Researcher: The target is a CBS domain protein from Nocardioides: MSPSEVLASELMSWPVVTVDHSCTLQEAIEVLGAEEVGALVVTRHGRPAGVLSERDVVAHLARAADPTHVTAGEAMTDEVVTAPETITLRDAARLLATADVRHLPLTRGDEIVGMLSCRDVVDVLADVRRTGSA

The starting nanobody is: QVQLVETGGGLVQAGGSLRLSCAASGNIFSLKLMGWFRQAPGKQRELVAAISSEGNTNYADSVKGRFTISRDNTKGSVYLQMNSLKPEDTAVYYCAAATGPKLLSRGTYWGRGTQVTVSS

Modeller: Every structure and outcome here reflects a model's prediction of the interface, with nothing measured in a laboratory.

Researcher: Numbering sequentially along each chain, what does A50M do? The binder's Ala50, in CDR2, rests against target Trp14.

Modeller: Predicted binding is improved, making this the best design so far. Met50 keeps that contact, and the binder's Ser52 now meets Trp14 too. The longer nonpolar side chain probably covers the indole ring better.

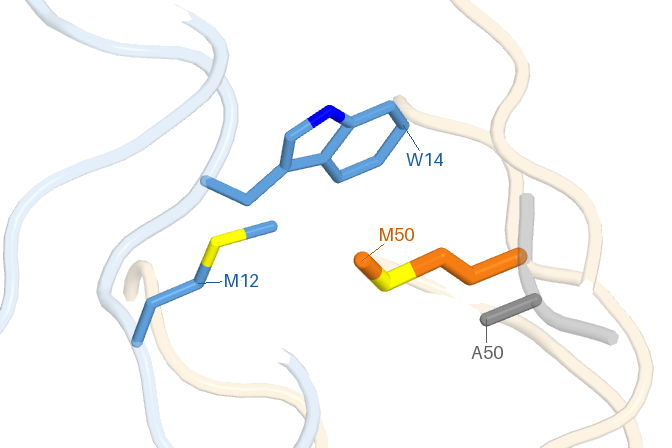
A50M beside target Met12 and Trp14, with the old side chain gray, the new one orange and target residues blue. Only one of the repeated predictions is pictured each time, with dashes for its possible hydrogen bonds; some don't hold up in repeat predictions, and the text doesn't count them.

Researcher: And P101R in CDR3? The proline touches target Ser13, Glu36 and Val37, and shares a backbone hydrogen bond with Trp14.

Modeller: This design is superior by the score and is carried forward. Arg101 keeps the backbone bond and Ser13 contact, reaches target Val17, hydrogen-bonds to Pro15's backbone and forms a salt bridge with Glu35. Its length and positive charge seem to suit this acidic patch.

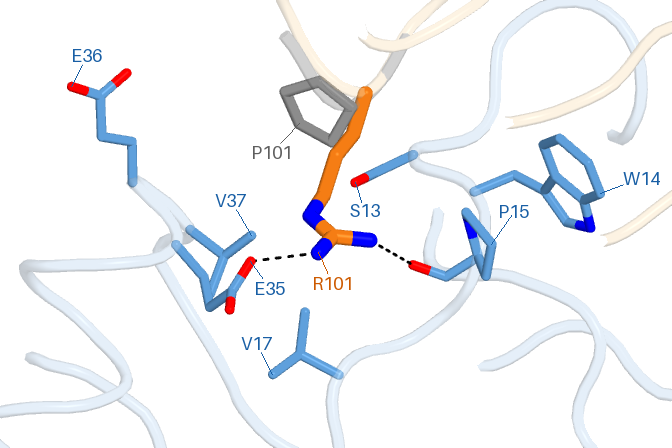
P101R with target Ser13, Trp14, Pro15, Val17 and Glu35.

Researcher: What about N58R+L104A? In CDR2, Asn58 touches target Trp14 and hydrogen-bonds to Arg108. In CDR3, Leu104 lies against target Leu11 and Arg130.

Modeller: By the model, it is far less likely to bind than the best design so far. Arg58 pairs with target Glu85 but approaches the positive Arg108, Ala104 only grazes the target, and binder Leu47 loses target Glu10. Repulsion, lost packing or both could be responsible.

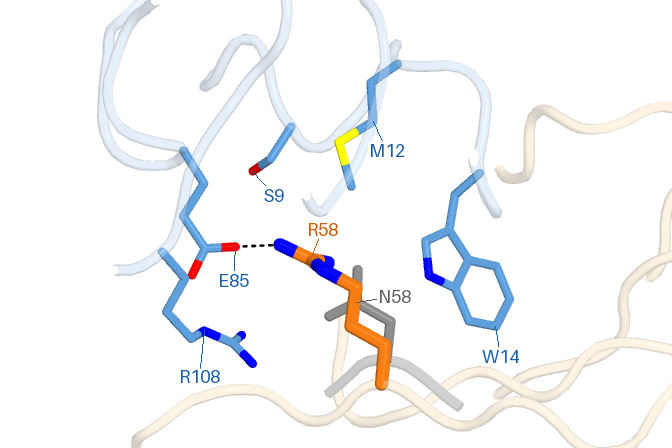
N58R with target Met12, Trp14, Glu85 and Arg108.

Researcher: How does R101H+K102F fare? Arg101 has its salt bridge to target Glu35, while Lys102 touches target Ser13 and pairs with Asp120.

Modeller: Predicted binding is greatly reduced. The model cannot place this binder reliably, so its new contacts are unknown. Removing the positive partners of those acids is a plausible cause, though neither substitution can be singled out.

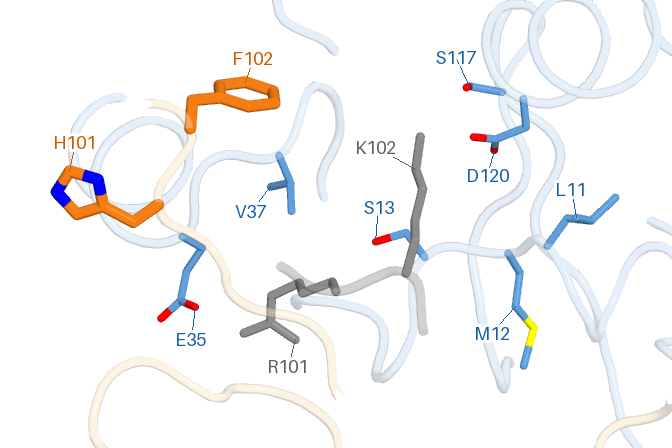
R101H+K102F laid onto the earlier design's pose, with target Ser13, Glu35 and Asp120.

Researcher: Suppose N58D puts an acid where the asparagine meets target Trp14 and Arg108?

Modeller: That is inferior by the score, so Asn58 stays. Asp58 forms a salt bridge with Arg108 but sits near the target's negative Glu85, and binder Leu47 again loses Glu10. With opposite charges flanking this position, either charge probably meets some repulsion.

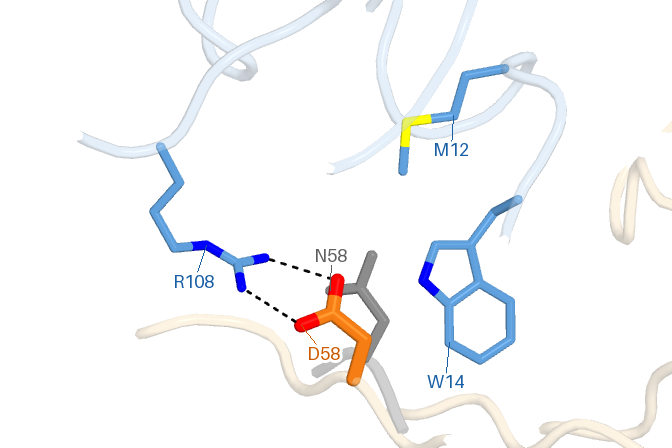
N58D with target Met12, Trp14 and Arg108.

Researcher: What happens with K32P+L104A? Lys32, in CDR1, only brushes target Glu35, and Leu104 contacts target Leu11 and Arg130.

Modeller: The design is much less likely to bind, by the model, and has no dependable placement to explain why. Proline might distort CDR1, or alanine might give up useful nonpolar contact.

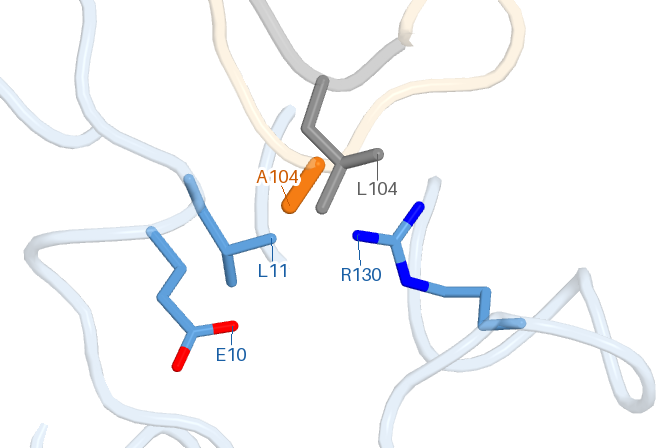
L104A with target Glu10, Leu11 and Arg130.

Researcher: And R101Y, replacing the arginine that spans target Ser13, Trp14, Pro15, Val17 and Glu35?

Modeller: It is far inferior by the score. Tyr101 touches all those residues and hydrogen-bonds to Glu35, but the salt bridge and the bond to Pro15's backbone are gone. This suggests that arginine's charge and hydrogen bonding matter more than covering the surface.

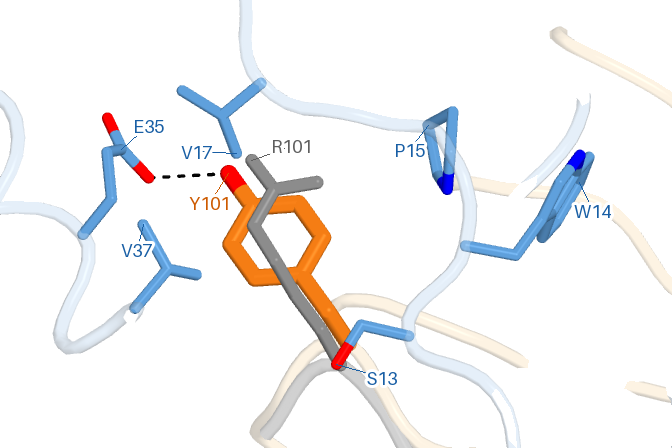
R101Y with target Ser13, Trp14, Pro15, Val17 and Glu35.

Researcher: L104F puts a ring where leucine meets target Leu11 and Arg130. What follows?

Modeller: Predicted binding is sharply reduced, so leucine remains. Phe104 still touches Leu11, and meets target Arg129 instead of Arg130. The rigid ring may fit poorly, but these contacts don't explain so large a drop.

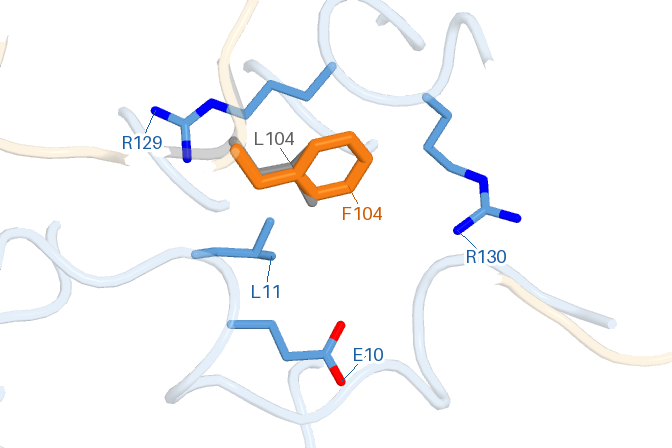
L104F with target Glu10, Leu11, Arg129 and Arg130.

Researcher: What of N56Q+N58Y in CDR2? Asn56 lies against target Trp14 and Pro15, while Asn58 touches Trp14 and bonds to Arg108.

Modeller: This is more likely to bind, by the model, and becomes the best design so far. Gln56 keeps the same partners. Tyr58 nestles against target Met12, Trp14, Glu85 and Val113, hydrogen-bonding to Glu85. Binder Tyr59 gains a backbone hydrogen bond to target Arg108, and Leu104 now meets target Glu10. A neutral ring with a hydroxyl plausibly suits this mixed surface, although either substitution could contribute.

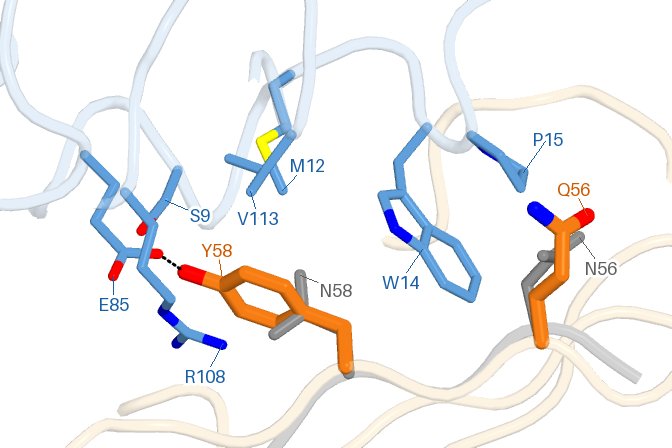
N56Q+N58Y with target Met12, Trp14, Pro15, Glu85, Arg108 and Val113.

Researcher: How about S52T+R106K? Ser52, in CDR2, touches target Trp14 and Pro15, whereas Arg106, in CDR3, has no lasting partner.

Modeller: Predicted binding is essentially unchanged, and neither substitution is kept. Thr52 makes serine's contacts, Lys106 skims target Asp127, and binder Leu104 slips off Glu10. Both substitutions conserve their chemistry, which may be why they are tolerated.

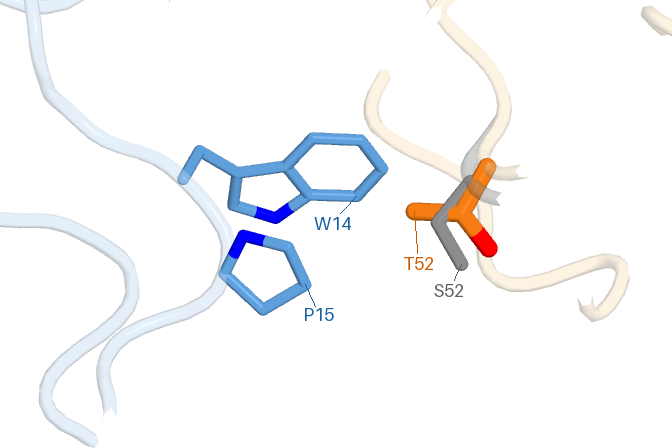
S52T with target Trp14 and Pro15.

Researcher: And L104S+R106E? Leu104 sits against target Glu10 and Leu11, and Arg106 still lacks a consistent contact.

Modeller: By the score, that design is inferior. Ser104 makes only glancing contact with target Glu10, Leu11 and Arg129, and Glu106 finds no regular partner. Losing leucine's packing is the likelier cause, but the charge reversal could also matter.

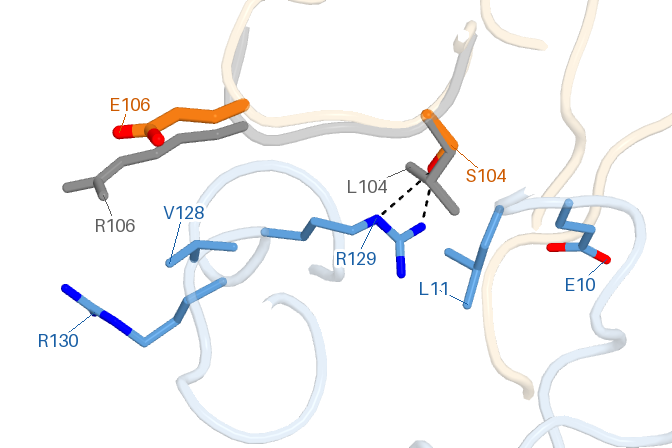
L104S+R106E with target Glu10, Leu11, Arg129 and Arg130.

Researcher: What does R106N do alone, at that unengaged binder position?

Modeller: It is about level by the score, so Arg106 stays. Asn106 scarcely reaches target Arg130, suggesting that this position contributes little.

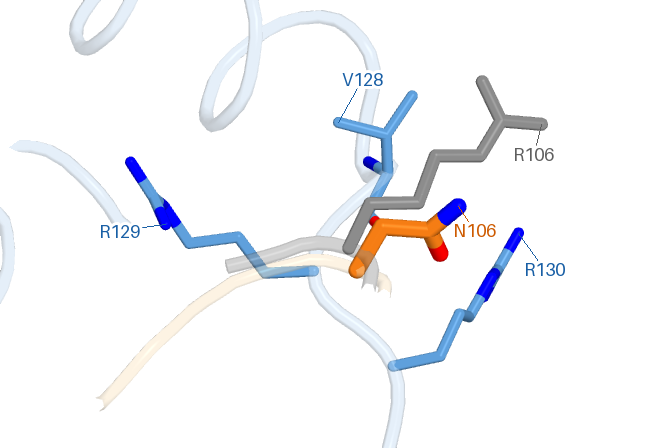
R106N with target Val128, Arg129 and Arg130.

Researcher: Consider M50A+Y58R. Met50 covers target Trp14, and Tyr58 contacts target Met12, Trp14, Glu85 and Val113.

Modeller: Predicted binding is greatly reduced. Ala50 still touches Trp14, while Arg58 hydrogen-bonds to target Ser9 but lies near Arg108's like charge. Binder Leu47 loses target Glu10, and Tyr59 loses its bond to Arg108. Both a thinner cover on Trp14 and charge repulsion may play a part.

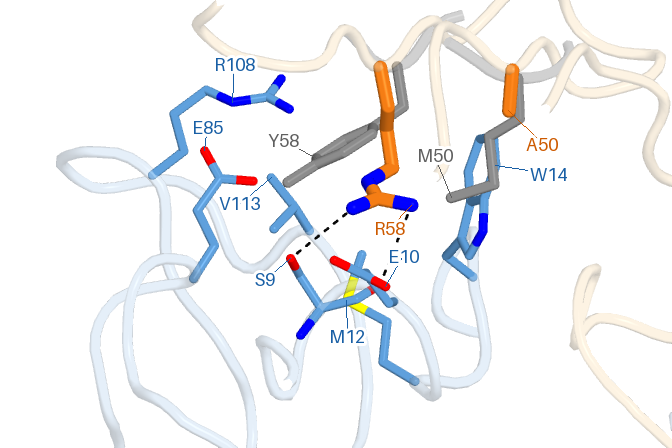
M50A+Y58R with target Ser9, Met12, Trp14, Glu85 and Arg108.

Researcher: And Y58R by itself, replacing that ring and its hydrogen bond to target Glu85?

Modeller: It too is far less likely to bind, by the model, so this substitution suffices for a large loss. Arg58 forms a salt bridge with Glu85 but remains close to target Arg108, and the backbone bonds from binder Leu47 and Tyr59 disappear. The new pairing apparently cannot offset the repulsion and lost packing.

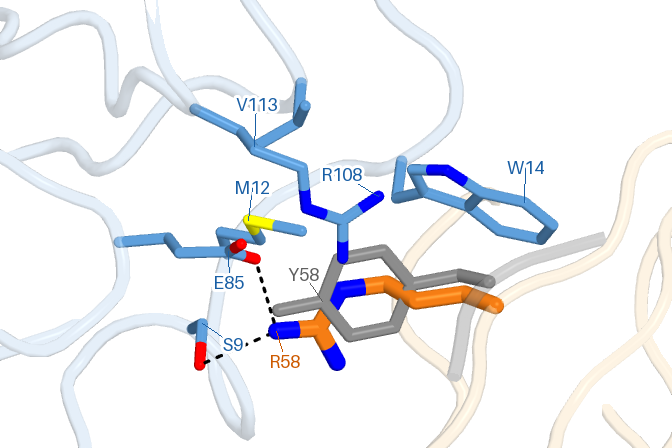
Y58R with target Met12, Trp14, Glu85, Arg108 and Val113.

Researcher: What about Y59F in CDR2? Tyr59 bonds to target Arg108 through its backbone.

Modeller: Predicted binding is about the same, and tyrosine is retained. Phe59 preserves that bond, which needs no hydroxyl. Binder Lys102 and Leu104 lose some packing, seemingly at little cost.

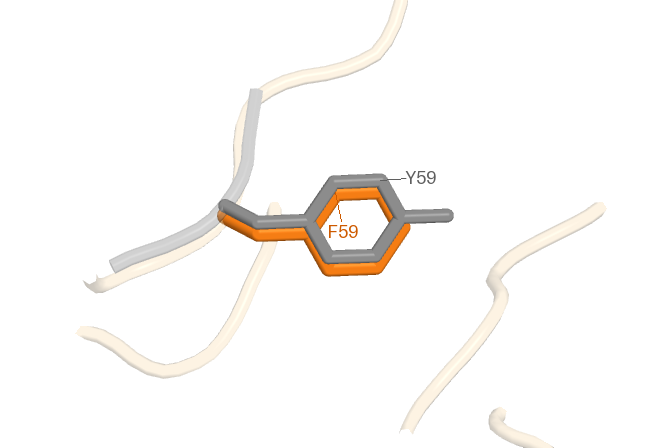
Y59F, with no target residue close enough to be drawn.

Researcher: And T57V? This CDR2 threonine only grazes target Trp14.

Modeller: The design is comparable by the score and is not adopted. Val57 touches Trp14 just as lightly, so the hydroxyl probably matters little here.

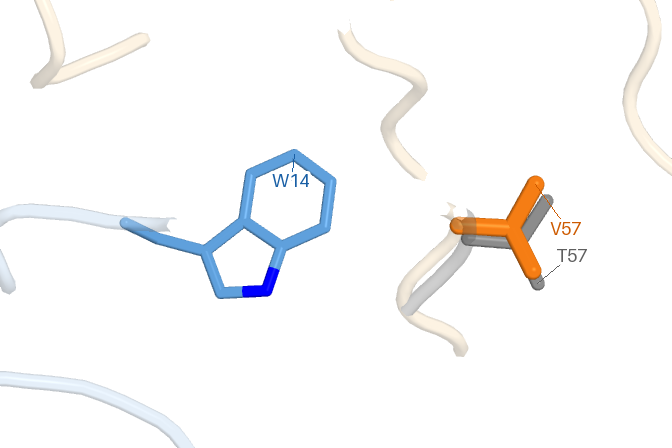
T57V with target Trp14.

Researcher: Which design is best overall?

Modeller: The one carrying A50M+N56Q+N58Y+P101R. By the model, it is far more likely to bind than the starting nanobody, and its interface is predicted with confidence: QVQLVETGGGLVQAGGSLRLSCAASGNIFSLKLMGWFRQAPGKQRELVAMISSEGQTYYADSVKGRFTISRDNTKGSVYLQMNSLKPEDTAVYYCAAATGRKLLSRGTYWGRGTQVTVSS

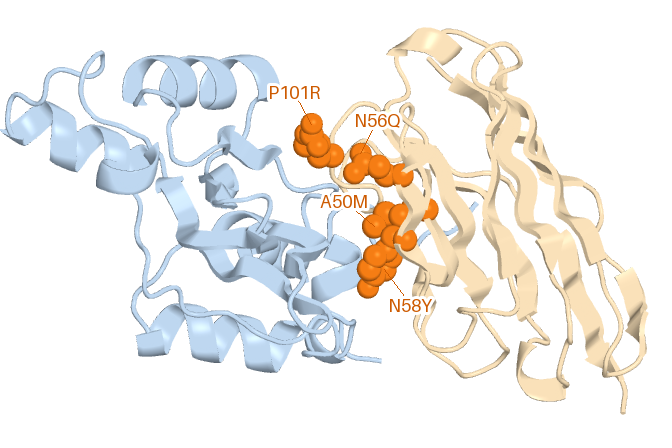
The whole final complex, with the target pale blue, the binder pale orange and side chains that differ from the start as orange spheres.

Researcher: What does this target want from a binder?

Modeller: The predictions favor surrounding target Trp14, here with binder Leu33, Met50, Ser52, Gln56 and Tyr58. Position 50 does better with a long nonpolar side chain. Position 58 appears to suit a neutral, hydrogen-bonding ring between target Glu85 and Arg108. In CDR3, the favored design has Arg101 paired with target Glu35, Lys102 with target Asp120, and Leu104 against target Leu11, though Lys102's contribution is never isolated.

They disfavor either charge at binder position 58, replacing Arg101, and phenylalanine at 104. Small residues at 104 also look unfavorable, but appear only alongside other substitutions. Mild changes at binder positions 52, 57, 59 and 106 make little predicted difference.